A helical minibinder against a DUF1870 family protein

The starting design is a 92-residue minibinder that rests its first two helices against a DUF1870 family protein from Pasteurellaceae. All structures and changes in binding described here are computed predictions, not experimental observations.

Target sequence: MTGLELKLARELLGLSQYEAAEHIGKVHQRSWAFWEAGRTPVKADVAEFMRKLIHHRHEVIKQFSNSKAAGDSQKVVIVYYNTPEHCQSFLDWKFSQSLARTLAIDFGAVLVDFDKKSFDEFCKGFNLKDTPATRSEWAVYQNSAKENG

Starting design: MDEKLKNFLRLLLRDYLDGKADEKASKRRALRVVRHALKEAGEDKKARRKVRKEALEEAKEVLRELEKEMDSKEAREARRRYKEIKKEIRAL

Predicted complex (target, then binder):
Amino acid sequence: MTGLELKLARELLGLSQYEAAEHIGKVHQRSWAFWEAGRTPVKADVAEFMRKLIHHRHEVIKQFSNSKAAGDSQKVVIVYYNTPEHCQSFLDWKFSQSLARTLAIDFGAVLVDFDKKSFDEFCKGFNLKDTPATRSEWAVYQNSAKENG
Amino acid sequence: MDEKLKNFLRLLLRDYLDGKADEKASKRRALRVVRHALKEAGEDKKARRKVRKEALEEAKEVLRELEKEMDSKEAREARRRYKEIKKEIRAL
């Protein structure tokens, strides 16, 4: 992985050099900046982690693209997180935002802002556990209410 | 059943009847909404019958909308799924 490839991957994920250095590299920002500039080789474990993350992002997008090409007329609804508070980690938050931007802008997905109070009410009302599938179902429910109004 | 819940049910019924989603999972999701509405109706038999009647009306309406854009093979599969979920809604 070249310094340029690392830079583009970081930017695609919406990470500053400081954030990437902290949450991916576990290094000072200056060390990360040296990798991107090509002044030092990118650490092998950092390069491998970044390749896997970008590959996973690509596979999710590909899956959405294939579903739409098969003539599915229903819009896909995706939860959007404005803060990391309700995500598993800072990286999960940034990854989810990066994915949401591409799916909404390039593939027409509908974004629903996560609302903890509304989500908790949905879970209680339907006797559901907090899982990724439940959050997706909640988003569909929230979007159906907008169409009613 | 209120309009928000009807709209949600309609979307889930479409997932089930159009044949593109996993059959068992999509049916389960739609039936969950009907069970929720029945729980809110409580033990009032008249209210429970109204919930089931409204759910079947939504399913029939969704089926009619889908059939307008389906070939005969797709329409037969959608009607088979409709008959199955109709049976299960009546059993709730």
């Amino acid at each position: 992985m070249t310094g340029l490839e690392l830079k583009l991957a970081r930017e695609l994920l919406g990470l500053s050099q400081y954030e990437a250095a902290e949450h991916i590299g576990k290094v000072h920002q200056r060390s990360w900046a040296f990798w991107e500039a090509g002044r030092t080789p990118v650490k092998a474990d950092v390069a491998e982690f970044m390749r896997k993350l970008i590959h996973h992002r690509h596979e999710v997008i590909k899956q959405f693209s294939n579903s739409k090409a098969a003539g599915d007329s229903q819009k896909v609804v995706i939860v959007y997180y404005n803060t990391p508070e309700h995500c598993q980690s800072f990286l999960d938050w940034k990854f989810s935002q990066s994915l949401a931007r591409t799916l909404a802008i390039d593939f027409g997905a509908v974004l629903v802002d996560f609302d903890k109070k509304s989500f908790d009410e949905f879970c209680k009302g339907f006797n559901l556990k907090d899982t990724p599938a439940t959050r997706s179902e909640w988003a569909v429910y929230q979007n159906s209410a907008k169409e009613n109004g | 059943m209120d309009e928000k819940l009807k709209n949600f049910l309609r979307l889930l019924l479409r997932d089930y009847l159009d044949g593109k989603a996993d059959e068992k999972a999509s049916k389960r999701r739609a039936l969950r909404v009907v069970r929720h509405a029945l729980k809110e109706a409580g033990e009032d038999k008249k209210a429970r019958r109204k919930v089931r009647k409204e759910a079947l009306e939504e399913a029939k309406e969704v089926l009619r909308e889908l059939e307008k854009e389906m070939d005969s093979k797709e329409a037969r599969e959608a009607r088979r799924r409709y008959k199955e979920i109709k049976k299960e809604i009546r059993a709730l």

On the binder's first helix, Phe8 sits among target Phe122, Phe126, Val140 and Tyr141, with Lys4, Leu5, Asn7 and Leu11 making contacts nearby. Binder Arg14, Asp18 and Lys20 face the target loop from Gly71 to Gln74. The second helix contributes Arg32 and His36. Each trial changes one binder residue and is compared with the working design, the best one so far.

The first trial, Arg14Gly, is disfavored by the calculation. Arg14 lies against target Gln74, and without it the model finds no reliable placement for the binder. Glycine removes the side chain and tends to loosen a helix, and either effect could contribute.

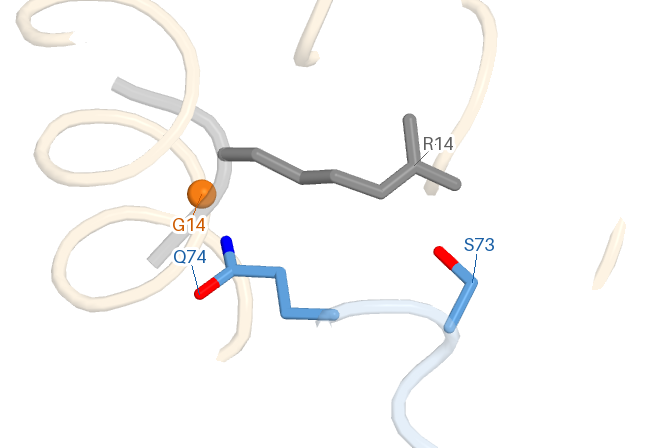
Arg14Gly beside target Ser73 and Gln74, with the old side chain gray, the new one orange and target residues blue, as in all the close-ups. Here and below, any dashes link polar atoms that lie close in one sampled model; some don't hold up in repeat predictions, and the text doesn't count them.

Arg32His, on the second helix, is predicted to be harmful. The arginine leans on target Leu128 and forms a salt bridge with Glu137, whereas the variant's position is uncertain. Histidine, shorter and mostly uncharged, probably cannot fill both roles.

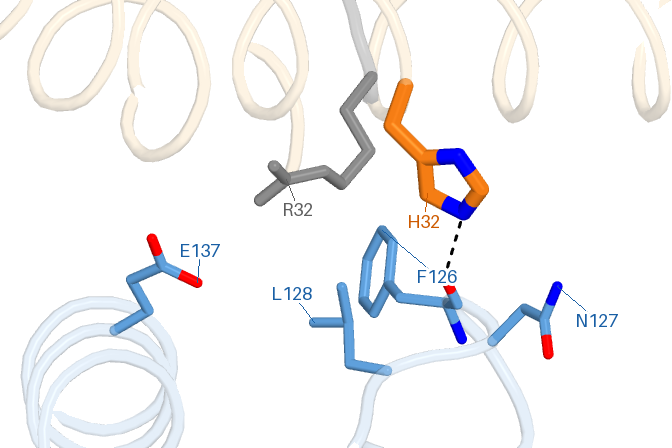
Arg32His with target Phe126, Leu128 and Glu137.

With Phe8Glu, the design is far less likely to bind, by the model, and no dependable complex emerges. The mutation replaces a ring nestled among the target's aromatic and aliphatic side chains with a carboxylate, which would be costly to bury there.

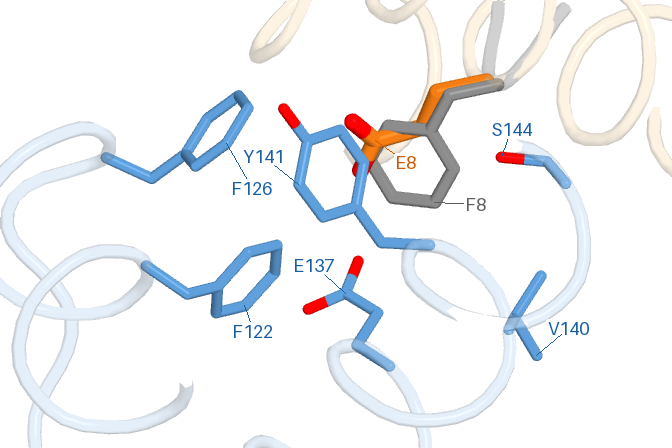
Phe8Glu, laid onto the earlier design's pose, with target Phe122, Phe126, Val140 and Tyr141.

The calculation disfavors Asp15Tyr. Asp15 only grazes target Gln74, so the loss of that contact hardly explains why the variant fails to settle on the target. A bulky ring may be awkward beside the loop.

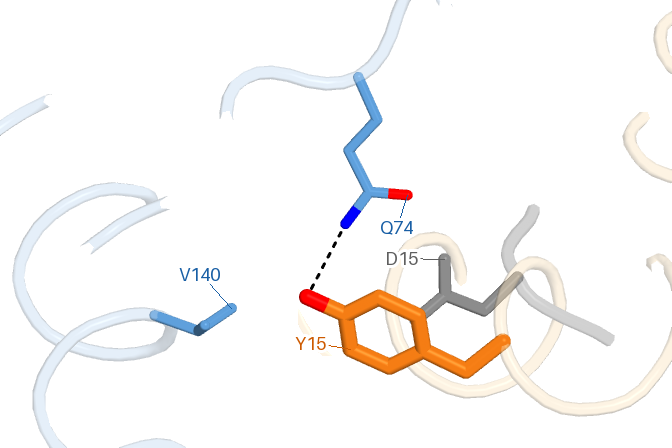
Asp15Tyr near target Gln74 and Val140.

Asn7Asp is predicted to be harmful. Asn7 touches target Ser144 and hydrogen-bonds to Asn148, but the variant cannot be placed with confidence. Aspartate has nearly the same shape, which suggests that the amide's neutrality or its ability to donate a hydrogen bond matters.

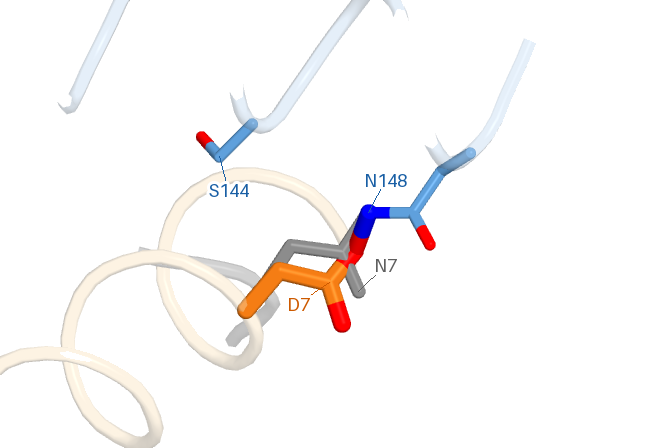
Asn7Asp beside target Ser144 and Asn148.

His36Asp is strongly disfavored by the calculation. The histidine rests on target Gly125 and Phe126 and hydrogen-bonds to the Gly125 backbone. The variant's arrangement is unresolved, but aspartate offers no ring, and its charge would probably be unwelcome beside a backbone carbonyl.

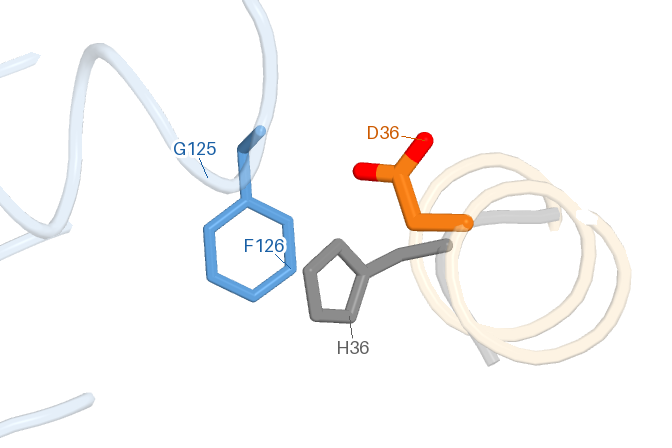
His36Asp, laid onto the earlier design's pose, with target Gly125 and Phe126.

Leu5Pro makes binding less likely, by the model. Leu5 touches target Phe126, while the proline variant has no well-defined fit. Proline lacks a backbone NH and may distort the start of the helix that carries Phe8.

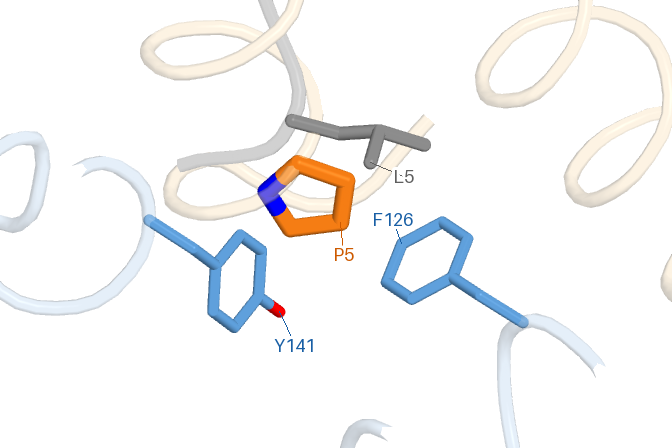
Leu5Pro near target Phe126 and Tyr141.

Phe8Met is predicted to be very harmful, and it leaves the binder without a convincing placement. Methionine is hydrophobic but flexible, so the cluster around target Phe122 and Tyr141 seems to need the flat, rigid shape of a ring as well. The starting design remains the working design.

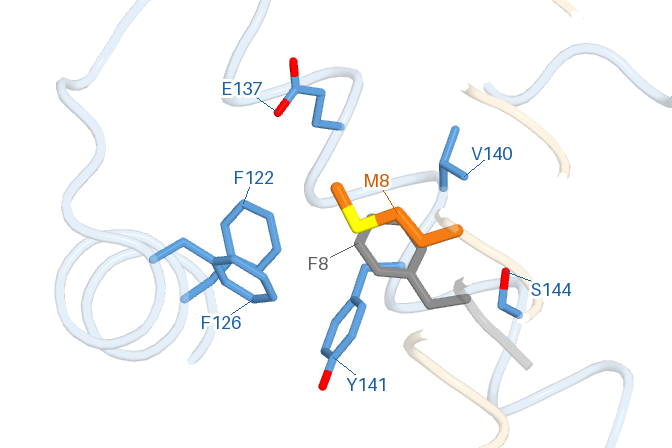
Phe8Met among target Phe122, Phe126, Val140 and Tyr141.

Lys4His is strongly favored by the calculation. Lys4 simply lies against target Tyr141 and Ala145. Histidine keeps those contacts, extends them to Ser144, and hydrogen-bonds to both Ser144 and the Tyr141 backbone. A compact ring with polar nitrogens appears to suit this helical surface better than a long, mobile chain. The mutation enters the working design.

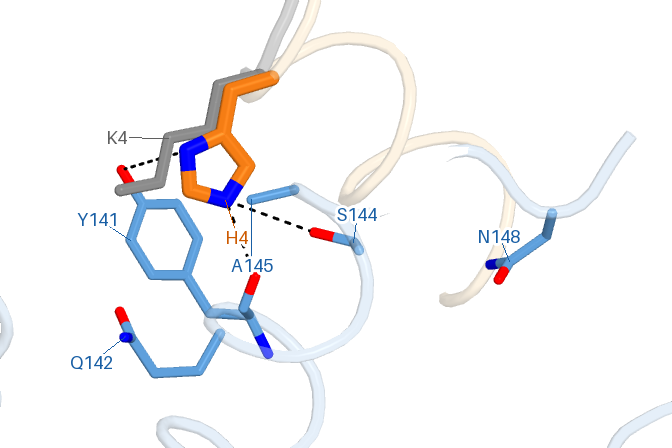
Lys4His against target Tyr141, Ser144 and Ala145.

Asp15Glu is predicted to be harmless, though it brings no gain. In the working design Asp15 now hydrogen-bonds to target Gln74, which the longer glutamate only brushes. That bond seems to contribute little, and the aspartate stays.

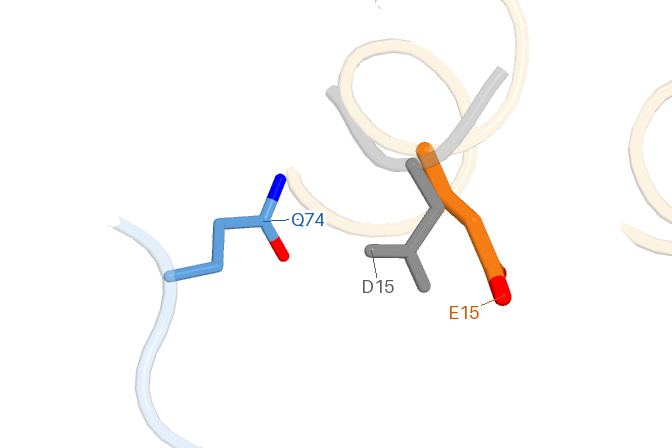
Asp15Glu beside target Gln74.

With Asn7Leu, binding is much less likely, by the model. Asn7 at this stage contacts target Ser144 and hydrogen-bonds to its backbone. Leucine is similar in size but cannot make such a bond, which may be why no clear complex is found.

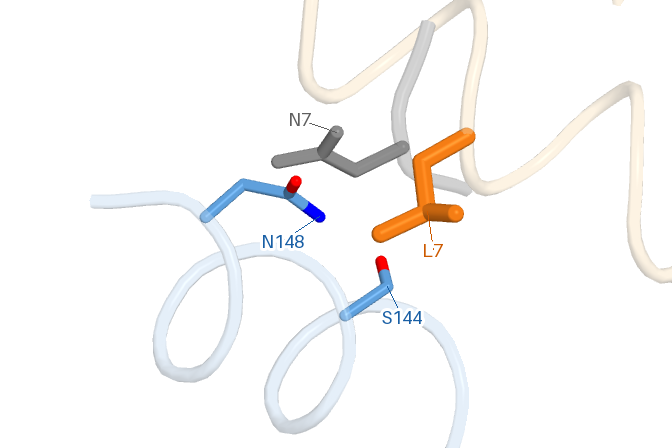
Asn7Leu near target Ser144 and Asn148.

The calculation also strongly disfavors Asn7Val, again without a trustworthy placement. Valine has no polar group for the target's Ser144 backbone, and its branched shape is poorly suited to helices. Together, the substitutions at this position point to a need for a neutral hydrogen-bond donor.

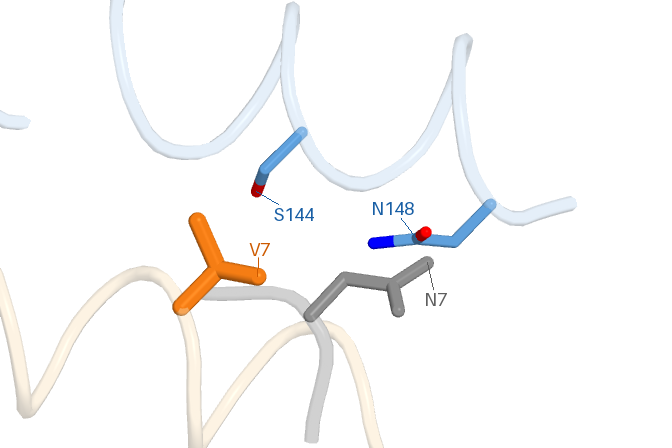
Asn7Val near target Ser144 and Asn148.

Leu11Ser is predicted to be helpful and is carried forward. In the working design, Leu11 makes a backbone hydrogen bond with target Gln74, and serine retains it, while binder His4 loses its hydrogen bond to Ser144. These contacts do not explain the gain, although a small polar residue may fit more easily beside the loop.

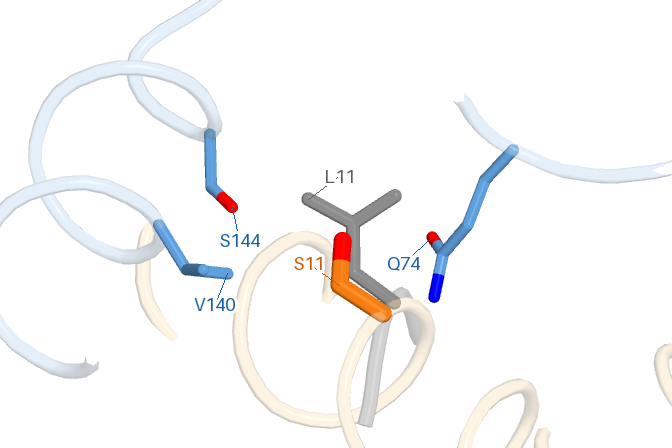
Leu11Ser with target Gln74, Val140 and Ser144.

Phe8Tyr leaves the design about as likely to bind, by the model. Tyrosine keeps the contacts with target Phe122, Val140 and Tyr141, but both it and binder Leu5 lose touch with Phe126. Preserving the six-membered ring apparently suffices, and the hydroxyl offers no net advantage. Phe8 is retained.

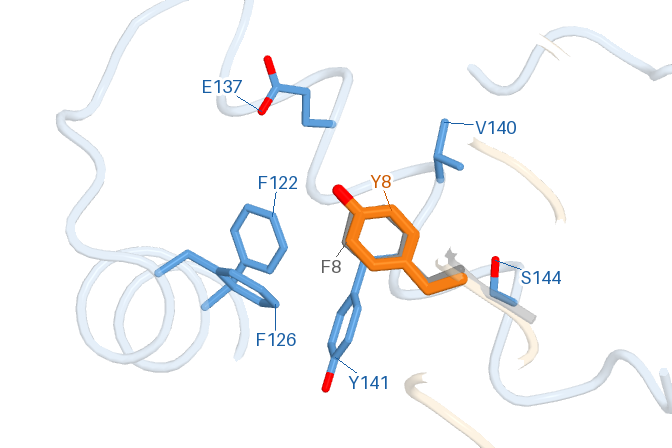
Phe8Tyr among target Phe122, Phe126, Val140 and Tyr141.

The calculation favors Leu12Arg. Leu12 has no consistent contact with the target, whereas arginine reaches Val140 and Glu137 and forms a salt bridge with the latter. Other binder residues adjust: Arg29 takes over from Arg32 in pairing with Glu137, Ser11 gains a hydrogen bond to Gln74 as Asp15 loses its own, and Leu5 leaves Phe126. The benefit plausibly comes from a side chain that can lie along a nonpolar patch and end at an acid. Arg12 joins His4 and Ser11 in the working design.

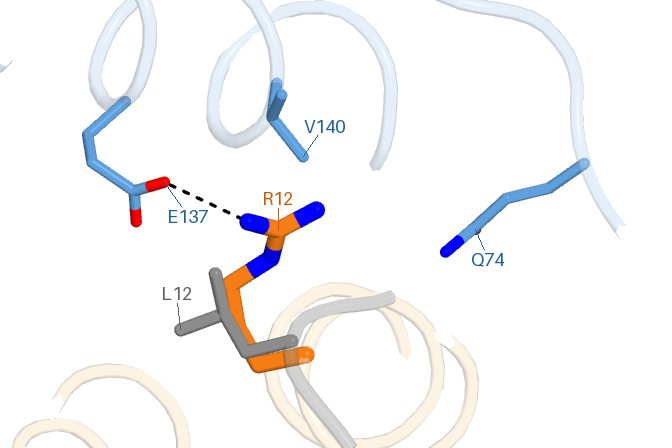
Leu12Arg with target Gln74, Glu137 and Val140.

Phe8Trp is predicted to be very harmful. Tryptophan still contacts target Phe122, Phe126 and Tyr141, but it trades Val140 for Glu137, to which it hydrogen-bonds. Binder Arg29 loses its contact and salt bridge with Glu137, and Arg32 comes away from Phe126. The larger ring seems to crowd its neighbors, at a cost the new bond does not repay.

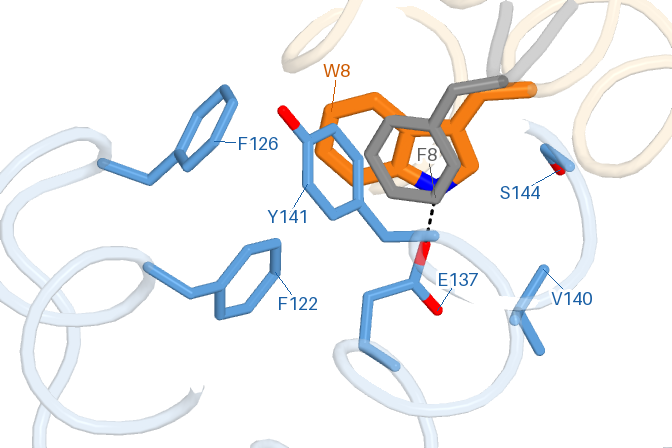
Phe8Trp with target Phe122, Phe126, Glu137, Val140 and Tyr141.

Arg14Gln is neither favored nor disfavored by the calculation, and it is not adopted. Arg14 now lies against target Ser73 and Gln74, which glutamine only skims. Neither the charge nor the close contact appears essential here, so the earlier penalty for glycine may reflect a weakened helix.

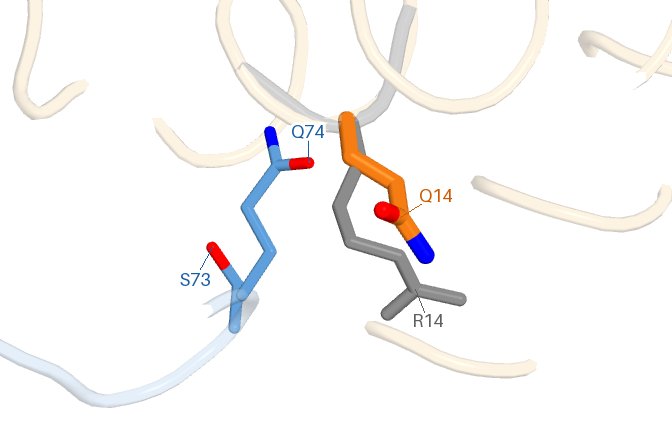
Arg14Gln beside target Ser73 and Gln74.

The best design overall is Lys4His/Leu11Ser/Leu12Arg. By the model, it is far more likely to bind than the starting design, and its interface is predicted with confidence.

Final design: MDEHLKNFLRSRLRDYLDGKADEKASKRRALRVVRHALKEAGEDKKARRKVRKEALEEAKEVLRELEKEMDSKEAREARRRYKEIKKEIRAL

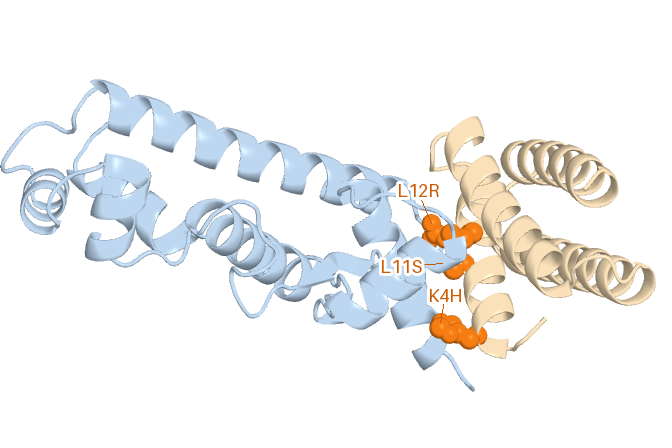
The final complex, with the target pale blue, the binder pale orange and the side chains that differ from the start shown as orange spheres.

For this target, the predictions favor a six-membered aromatic ring at binder position 8, seated among target Phe122, Phe126, Val140 and Tyr141. Phenylalanine or tyrosine serves, while glutamate, methionine and tryptophan are best avoided. Beside the ring, the calculation prefers polar side chains that can hydrogen-bond to the target's backbone: His4 at Tyr141 and Ala145, Asn7 at Ser144, and His36 at Gly125. Acids at positions 7 and 36, and aliphatic side chains at position 7, are predicted to be harmful.

The predictions also favor positive charge around target Glu137, supplied in the final design by binder Arg12 and Arg29, with Arg32 lying over target Phe126 and Leu128. Near target Gln74, a small serine is preferred to leucine at binder position 11. Positions 14 and 15 accept glutamine and glutamate, respectively, but the model argues against tyrosine at 15 and against the helix-weakening residues glycine at 14 and proline at 5.